Design review of a nanobody against a Spo0A C-terminal domain-containing protein

A lone tryptophan marked the site on the target, a sporulation initiation factor Spo0A C-terminal domain-containing protein from Bacillota. It belonged to a largely hydrophobic helical surface, bordered by charged residues and a C-terminal tail. All structures and binding effects described here came from computation, not measurement.

Target sequence: MRNFDEILAKIARDNGTTPEDVLHEMQVAIDNAYDHHDQEAQQLWDKMTFKGDRPTPEEFIFQVAMMLDEGNVILQ

Starting nanobody sequence: EVQLVESGGGLVQPGRSLTLSCAASGFFLSILVMGWYRQAPGKQRELVAAILLDIPKIADSVKGRFTISRDNAKNSIYLQMNSLRPEDTALYYCAALTLSTLKMYWGQGTQVTVSS

Computed backbone of the complex, before any changes:
């Protein structure tokens, strides 16, 4: 399993911020994309599995990693 | 928002090597995945290799022959293709998934032809 904390720390370092801020901004981006997605984005969401109404940042990263491992085309 | 420019394609003999490059321009802070897909005539587009942040993922069909690397300073990725075979002939597309839009962006493609 990929270490999500290490991923957050790297993004935070690359952007001069904190892992907490990165996590928050990720969730904001996911929420916005989920609420305002078009038909092309729906193909991405249809391939995802998550526990609640929408994915958490960790669930989102994990699902993307799985799609890449399966060789799936992530459509626009 | 994000523009991808591929280069490095061409005609090469079987067994030879080729390096593809893809440079991203635009807003860099939000690129989550960059990678390479290929499509041969009459076939479905398939993932060749990708980098999720700094973690490489390589398709089984090319594992051991192809490697992917990233230069964060240039916001670029490279596909090193060794021991090329005729079945590697395809149009190779650079792709990126951005965190800010959660959409895939695609390059124009660069042709790789492996033939005697």
């Amino acid at each position: 399993m990929r270490n999500f904390d290490e991923i957050l720390a790297k993004i935070a370092r690359d952007n001069g911020t904190t892992p907490e801020d990165v996590l928050h901004e990720m969730q904001v981006a996911i929420d916005n994309a989920y609420d305002h997605h078009d038909q092309e984005a729906q193909q991405l969401w249809d391939k995802m599995t998550f526990k609640g109404d929408r994915p958490t940042p960790e669930e989102f990263i994990f699902q993307v990693a799985m799609m890449l491992d399966e060789g799936n085309v992530i459509l626009q | 928002e994000v523009q991808l420019v591929e280069s490095g394609g061409g005609l090469v003999q079987p067994g030879r090597s080729l390096t593809l490059s893809c440079a991203a321009s635009g807003f860099f802070l939000s690129i989550l995945v960059m990678g390479w897909y290929r499509q041969a005539p009459g076939k479905q587009r398939e993932l060749v290799a990708a980098i999720l942040l700094d973690i490489p993922k390589i398709a089984d069909s090319v594992k051991g022959r192809f490697t992917i690397s990233r230069d964060n300073a240039k916001n670029s990725i490279y596909l090193q293709m060794n021991s090329l075979r005729p079945e590697d002939t395809a149009l190779y597309y650079c792709a990126a998934l951005t965190l800010s839009t959660l959409k895939m962006y695609w390059g124009q493609g660069t042709q790789v032809t492996v033939s005697s």

Numbering is sequential along each chain and follows no antibody scheme. Each candidate carried substitutions in the binder and was compared with the template, the best design up to that point.

The first candidate made F28Y in CDR1, where the phenylalanine had no persistent contact with the target. In the prediction, the substitution appeared neutral, and it was not kept. The tyrosine lay against target N15, but binder L47 and A50 lost touch with target L68, so gain and loss may have cancelled.

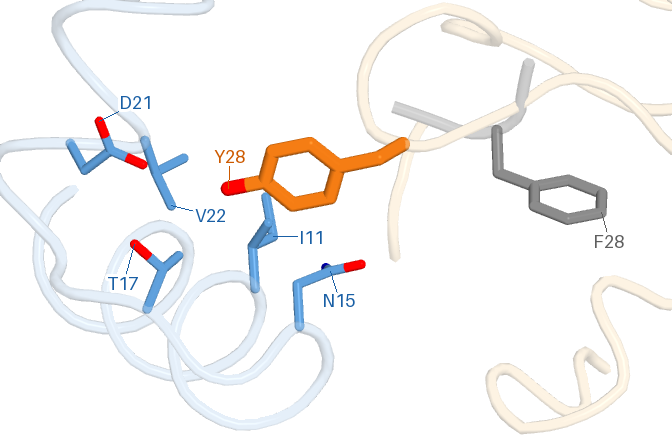
F28Y near target I11, N15 and V22, with the old binder laid onto the new pose, the old side chain gray, the new one orange and target residues blue. Here and below, any dashes link polar atoms that lie close in one sampled model; the text goes by what most predictions agree on, which may be fewer bonds.

The next combined K57Y in CDR2 with L99M and M104R in CDR3. K57 had formed a salt bridge with target D69, L99 had touched target M26, and M104 had rested on target I74 and L75. Introducing the three improved predicted binding, and this became the template. Y57 covered target A65, L68 and D69, while M99 extended to target A29 and I30. R104 paired with target E40 and hydrogen bonded to the backbone of target Q76. Both broader packing and the new polar links could have helped.

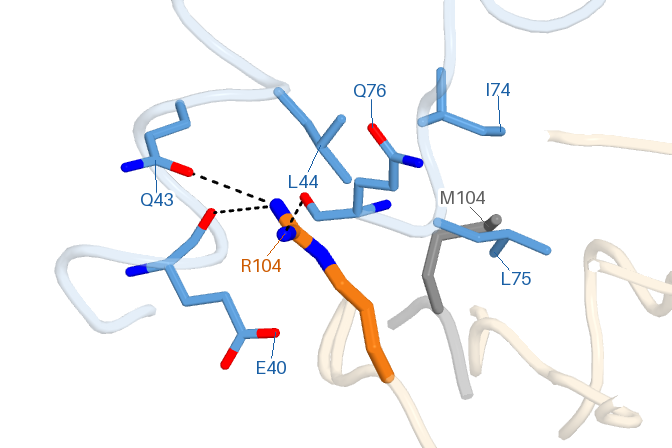
M104R among target E40, L44, I74, L75 and Q76.

L32M in CDR1 came with M99L and S100N in CDR3. L32 had touched target F60 and V64, M99 had spanned target M26, A29 and I30, and the S100 backbone had hydrogen bonded to target N32 and A33. The variant was predicted to bind worse. M32 added target I61 and L99 added target F60, but N100 lost the bond to target A33. That loss may have outweighed the extra packing, although no substitution was isolated.

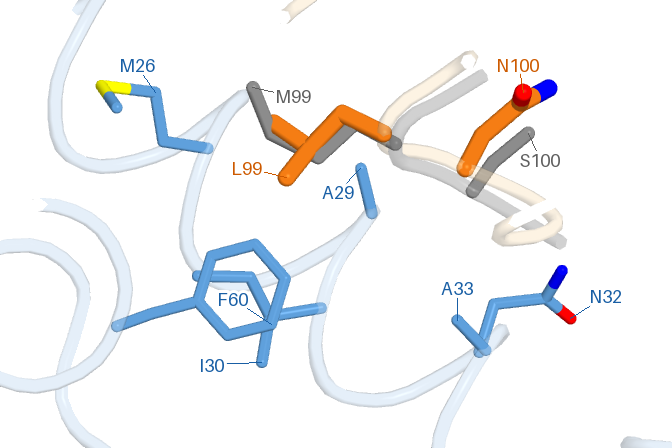
M99L and S100N beside target M26, A29, N32, A33 and F60.

L53R changed a CDR2 leucine that sat against target I7, I11 and I61. Relative to the template, it sharply lowered predicted affinity. The binder could not be placed reliably, leaving no contacts to interpret. A cluster of isoleucines probably offered nothing to repay the cost of burying a charge.

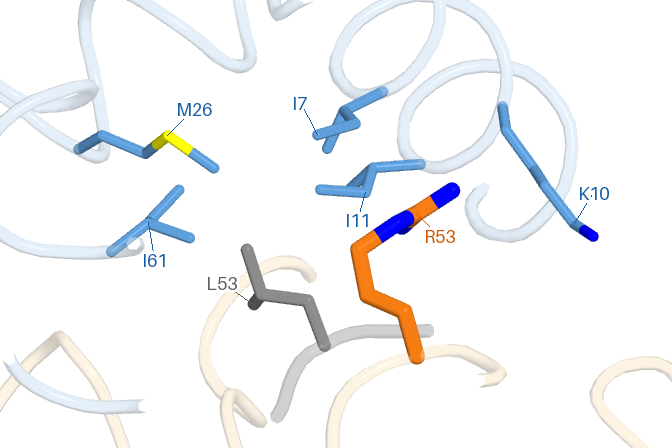
L53R with target I7, K10, I11, M26 and I61.

Another candidate joined F28L in CDR1 to A96G and S100I in CDR3. In this template F28 touched target I11 and N15, A96 had no regular partner, and S100 bonded to target N32 and A33. With these substitutions, the complex was expected to form much less readily. All three new residues only grazed the target, and the backbone bonds at position 100 disappeared. A lost ring, a more flexible glycine or a branched side chain could each have unsettled the loops.

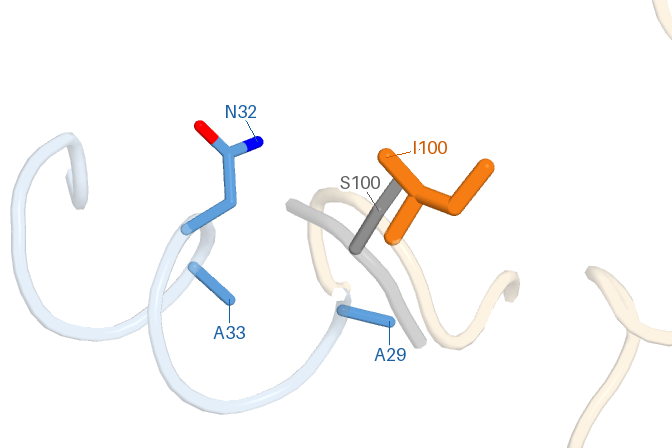
S100I beside target A29, N32 and A33.

R104I replaced the CDR3 arginine that linked target E40 and Q76. As modelled, it appeared to compromise binding. Isoleucine merely brushed target I74 and L75, and binder L97, M99 and S100 each lost some packing. This single change suggested that the arginine's salt bridge and hydrogen bond helped seat the whole loop.

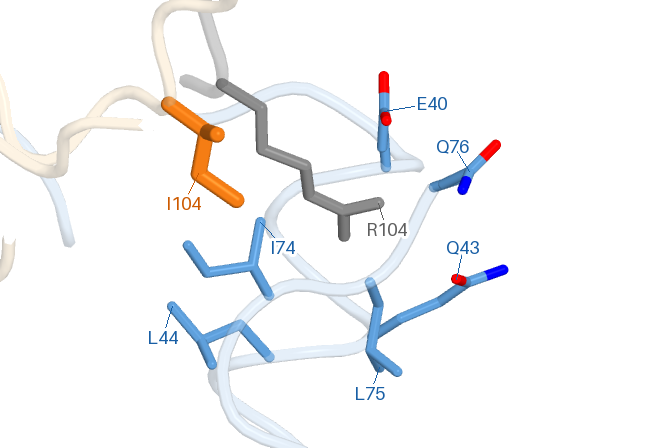
R104I among target E40, L44, I74, L75 and Q76.

F28Y was then tried on the current template, where the CDR1 phenylalanine lay against target I11 and N15. Introducing it gave an improvement in predicted binding, and it was carried forward. Tyrosine touched the same residues, and binder N72 lost contact with target D14, so the contacts did not explain the gain. The earlier neutral result suggested that its value depended on the rest of the binder.

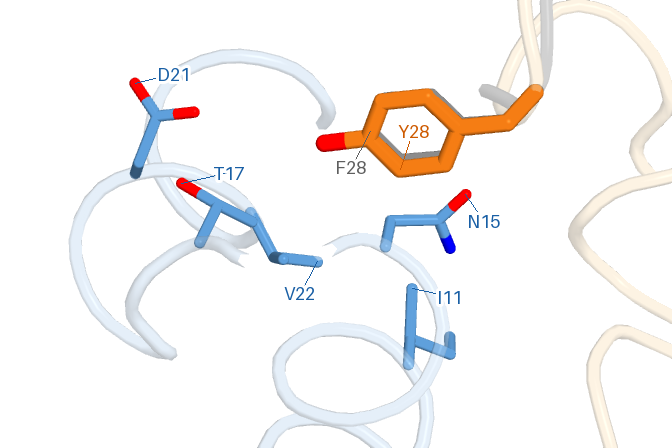
F28Y near target I11, N15, T17, D21 and V22.

L29S in CDR1 was paired with Y57K in CDR2. L29 had nestled against target V22, E25 and M26, while Y57 here only skimmed target L68 and D69. This variant bound worse in the prediction. K57 recovered the salt bridge to target D69, but S29 made no lasting contact and binder Y28 came away from target I11 and N15. Loosened CDR1 packing seemed the likelier cause.

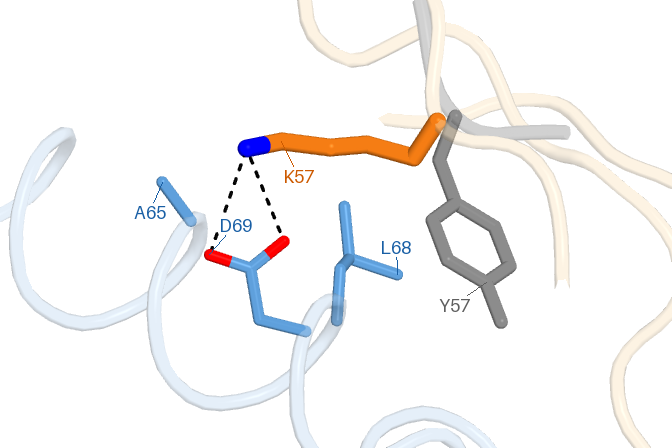
Y57K beside target A65, L68 and D69.

Y28F, L29P and V33I all fell in CDR1. Y28 had touched target I11 and N15, L29 target V22, E25 and M26, and V33 target L68 and L75. Against the template, the set greatly lowered computed affinity. F28 retained only target I11, P29 scarcely reached target E25, and I33 shifted to target V64, I74 and L75. Proline may have constrained the loop while removing the leucine's reach, but its share could not be separated.

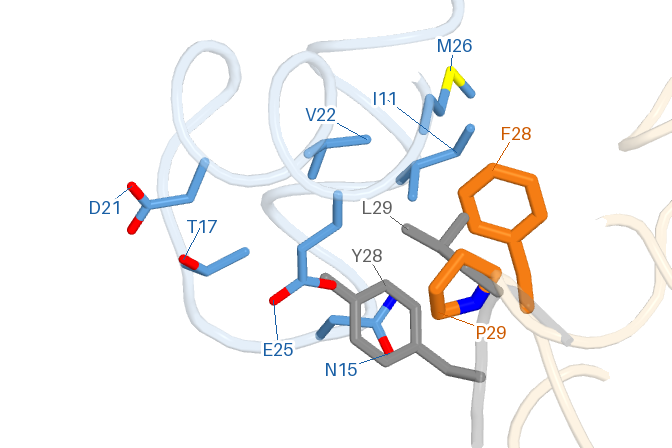
Y28F and L29P near target I11, N15, V22, E25 and M26.

Y28N changed just the CDR1 tyrosine resting on target I11 and N15. With it, the complex was predicted to form far less readily. Asparagine found no stable partner, and neighbouring binder L29 left target V22, E25 and M26 for N15. The aromatic ring therefore seemed to position the loop as well as make contacts of its own.

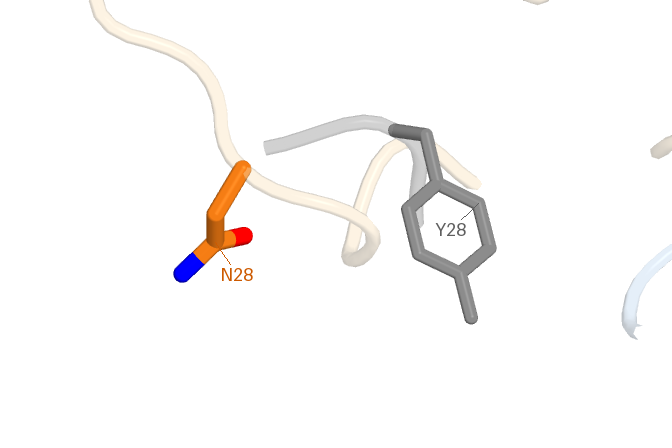
Y28N with the old binder laid onto the new pose and no target residue close enough to be drawn.

M34I in CDR1 accompanied D54Y and I55E in CDR2. M34 had lightly touched target L75, D54 had formed a salt bridge with target K10, and I55 had met target I7. Together they appeared to boost modelled binding, and all three entered the template. I34 had no consistent contact and E55 still met target I7. Y54 lay along target K10 and I11 and hydrogen bonded to target D14. Trading an acid for more packing near that aspartate may have helped, though the credit belonged to the set.

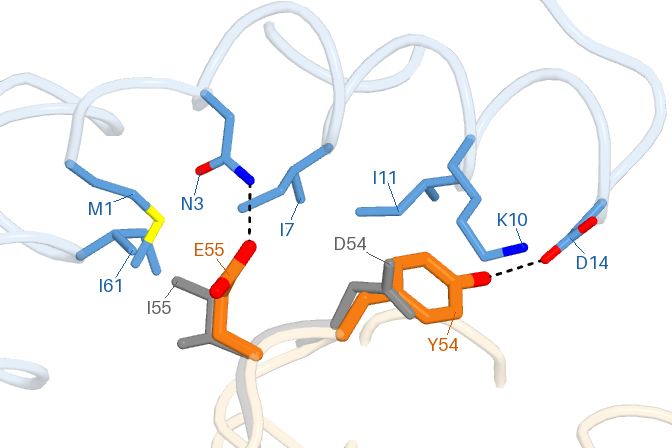
D54Y and I55E near target M1, I7, K10, I11 and D14.

Y54V and I58V followed in CDR2. Y54 had engaged target K10, I11 and D14, whereas I58 had no sustained contact. Introducing the pair improved predicted binding and gave a new template. V54 gave up the hydrogen bond and fitted against target I7, K10 and I11, while V58 stayed off the interface. A compact nonpolar residue may have suited this helix face, but an indirect effect of V58 remained possible.

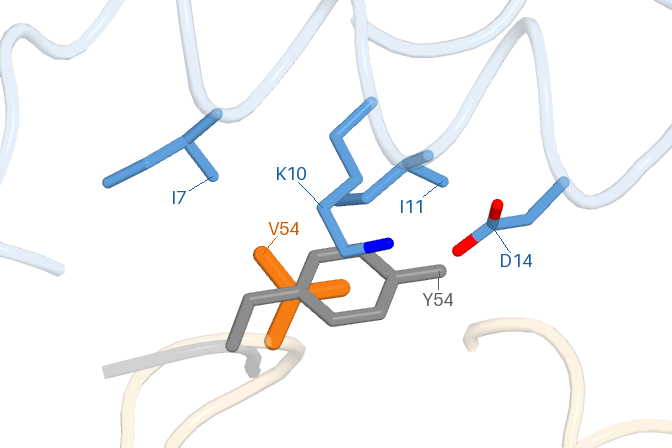
Y54V beside target I7, K10, I11 and D14.

L32W in CDR1 was combined with L102I and R104Y in CDR3. L32 had met target F60 and V64, L102 had sat among target A33, A41, L44, W45 and F60, and R104 had tied target E40 to the tail. The variant was predicted to bind far worse. W32 spread onto target M26 and I30, while binder M99 lost target M26 and A29. I102 lost target A41, and Y104 touched the tail without the arginine's polar bonds. Crowding and the missing salt bridge were both plausible causes.

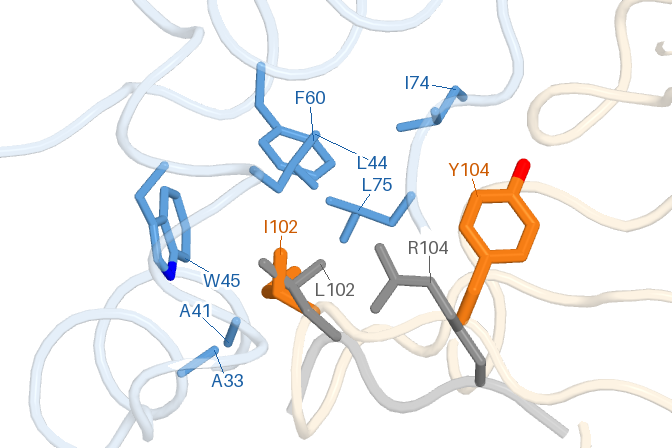
L102I and R104Y among target A33, L44, W45, F60, I74 and L75.

V54Q in CDR2 came with A95F and S100F in CDR3. V54 had touched target I7, K10 and I11, A95 target I74, and S100 target A29, N32 and A33. Compared with the template, predicted affinity fell steeply. Q54 lost target I7 but hydrogen bonded to target K10 and D14, F95 lost target I74, and F100 preserved the backbone bonds. Poorly accommodated rings or reduced nonpolar packing might have been responsible, but the contacts singled out neither.

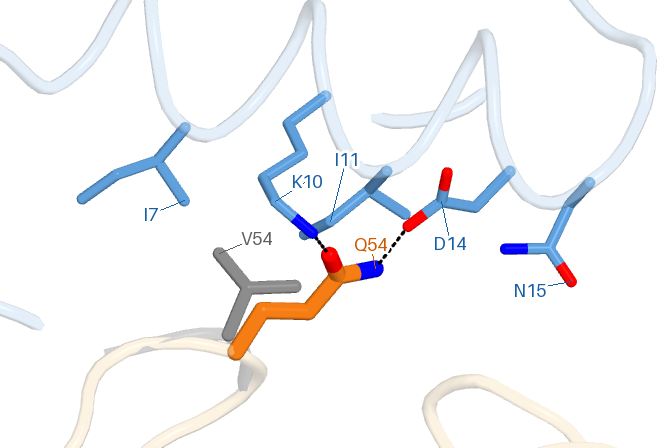
V54Q beside target I7, K10, I11, D14 and N15.

Y57K was tried alone, replacing the CDR2 tyrosine on target A65, L68 and D69. The complex was expected to form about as readily, and the template kept tyrosine. Lysine lost target A65 but made a salt bridge with target D69, apparently an even trade. In hindsight, this pointed to L29S as the liability when the two were paired, albeit on an earlier template.

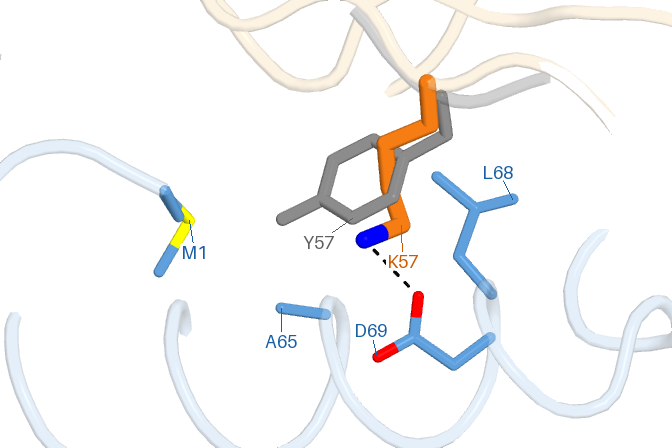
Y57K with target M1, A65, L68 and D69.

M99R, S100N and R104M altered CDR3, where M99 had covered target M26, A29 and I30, S100 had bonded to target N32 and A33, and R104 had held target E40 and the tail. In the computation, they appeared to compromise binding severely. No dependable arrangement of the complex emerged. Placing a charge on a nonpolar patch while removing one from a salt bridge was a possible explanation.

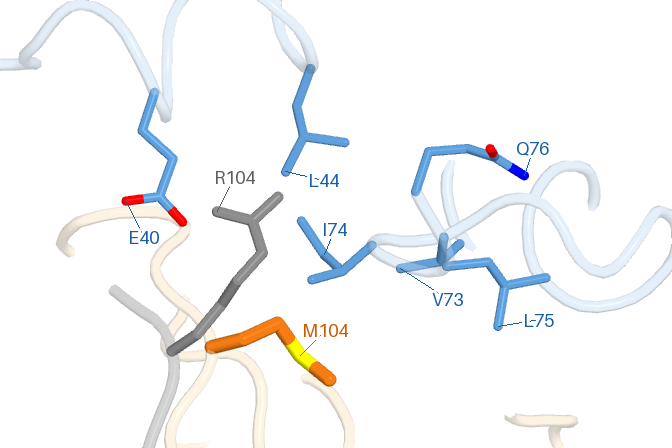
R104M with target E40, L44, I74, L75 and Q76.

L52F and Y57W in CDR2 were joined by L97V in CDR3. L52 had lain on target I61, V64, A65 and L68, Y57 on target A65, L68 and D69, and L97 on target L44. Introducing them brought a large decline in predicted binding. F52 kept the same partners, W57 made no enduring contact, and V97 exchanged target L44 for I74. The larger rings may have competed for room, and valine was perhaps too short to reach target L44.

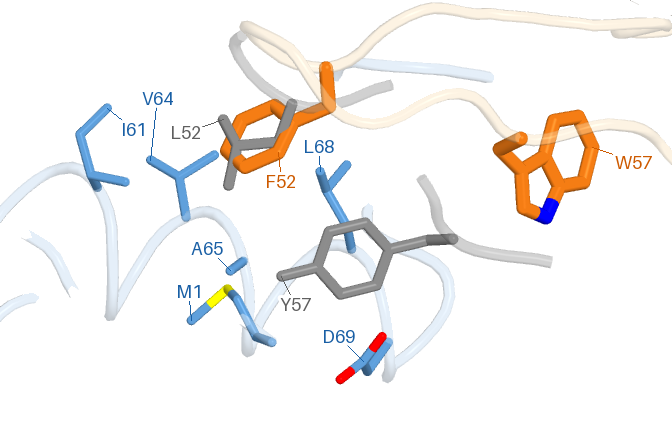
L52F and Y57W beside target I61, V64, A65, L68 and D69.

L52I and L53F in CDR2 were tried with L102I in CDR3. L52 had touched target I61, V64, A65 and L68, L53 target I11 and I61, and L102 the pocket around target W45. The variant was predicted to bind much worse, and its placement was too uncertain to assign contacts. Since all three positions stayed hydrophobic, side-chain shape probably mattered at one or more of them.

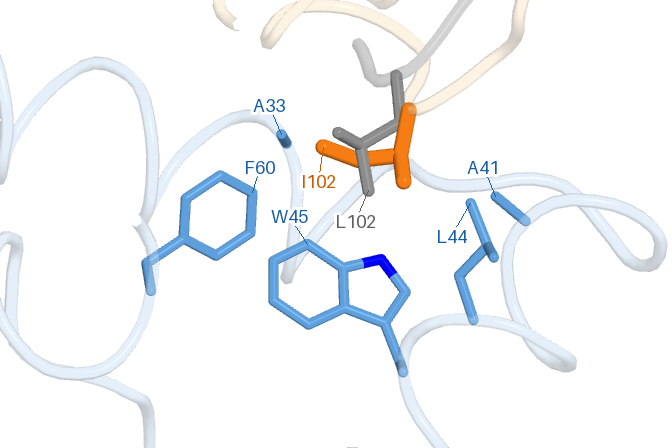
L102I among target A33, A41, L44, W45 and F60.

The best design overall was the template established by Y54V and I58V. It differed from the start by F28Y, M34I, D54V, I55E, K57Y, I58V, L99M and M104R, and was predicted to bind far better, with a confidently modelled interface.

Final nanobody sequence: EVQLVESGGGLVQPGRSLTLSCAASGFYLSILVIGWYRQAPGKQRELVAAILLVEPYVADSVKGRFTISRDNAKNSIYLQMNSLRPEDTALYYCAALTMSTLKRYWGQGTQVTVSS

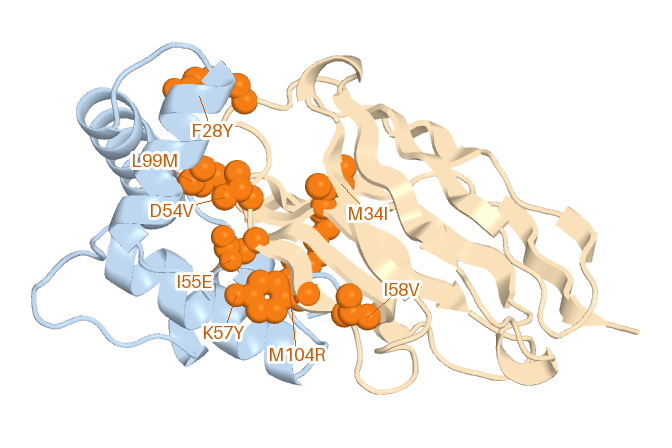
The whole final complex, with the target pale blue, the binder pale orange and side chains that differ from the start shown as orange spheres.

The predictions favored a closely fitted aliphatic centre. Binder L102 occupied the pocket at target W45, L32 and L52 covered the helix from target F60 to L68, and L53 and V54 met the patch around target I11. Binder L29 and M99 converged on target M26, while framework Y37 and W106 held target I74 and L75.

Around that centre, they favored an aromatic ring at binder position 28, preferably tyrosine, and arginine at 104 to link target E40 with the tail's backbone. Serine stayed at 100, bonding through its backbone to target N32 and A33, though it was never varied alone. Binder position 57 accepted tyrosine or lysine, and E55 paired with target R2 in the final model. The clearest things to avoid were arginine at binder position 53, a small polar residue at 28 and loss of the arginine at 104. Evidence from combined substitutions also argued against serine or proline at 29, and against enlarging or rebranching the central leucines.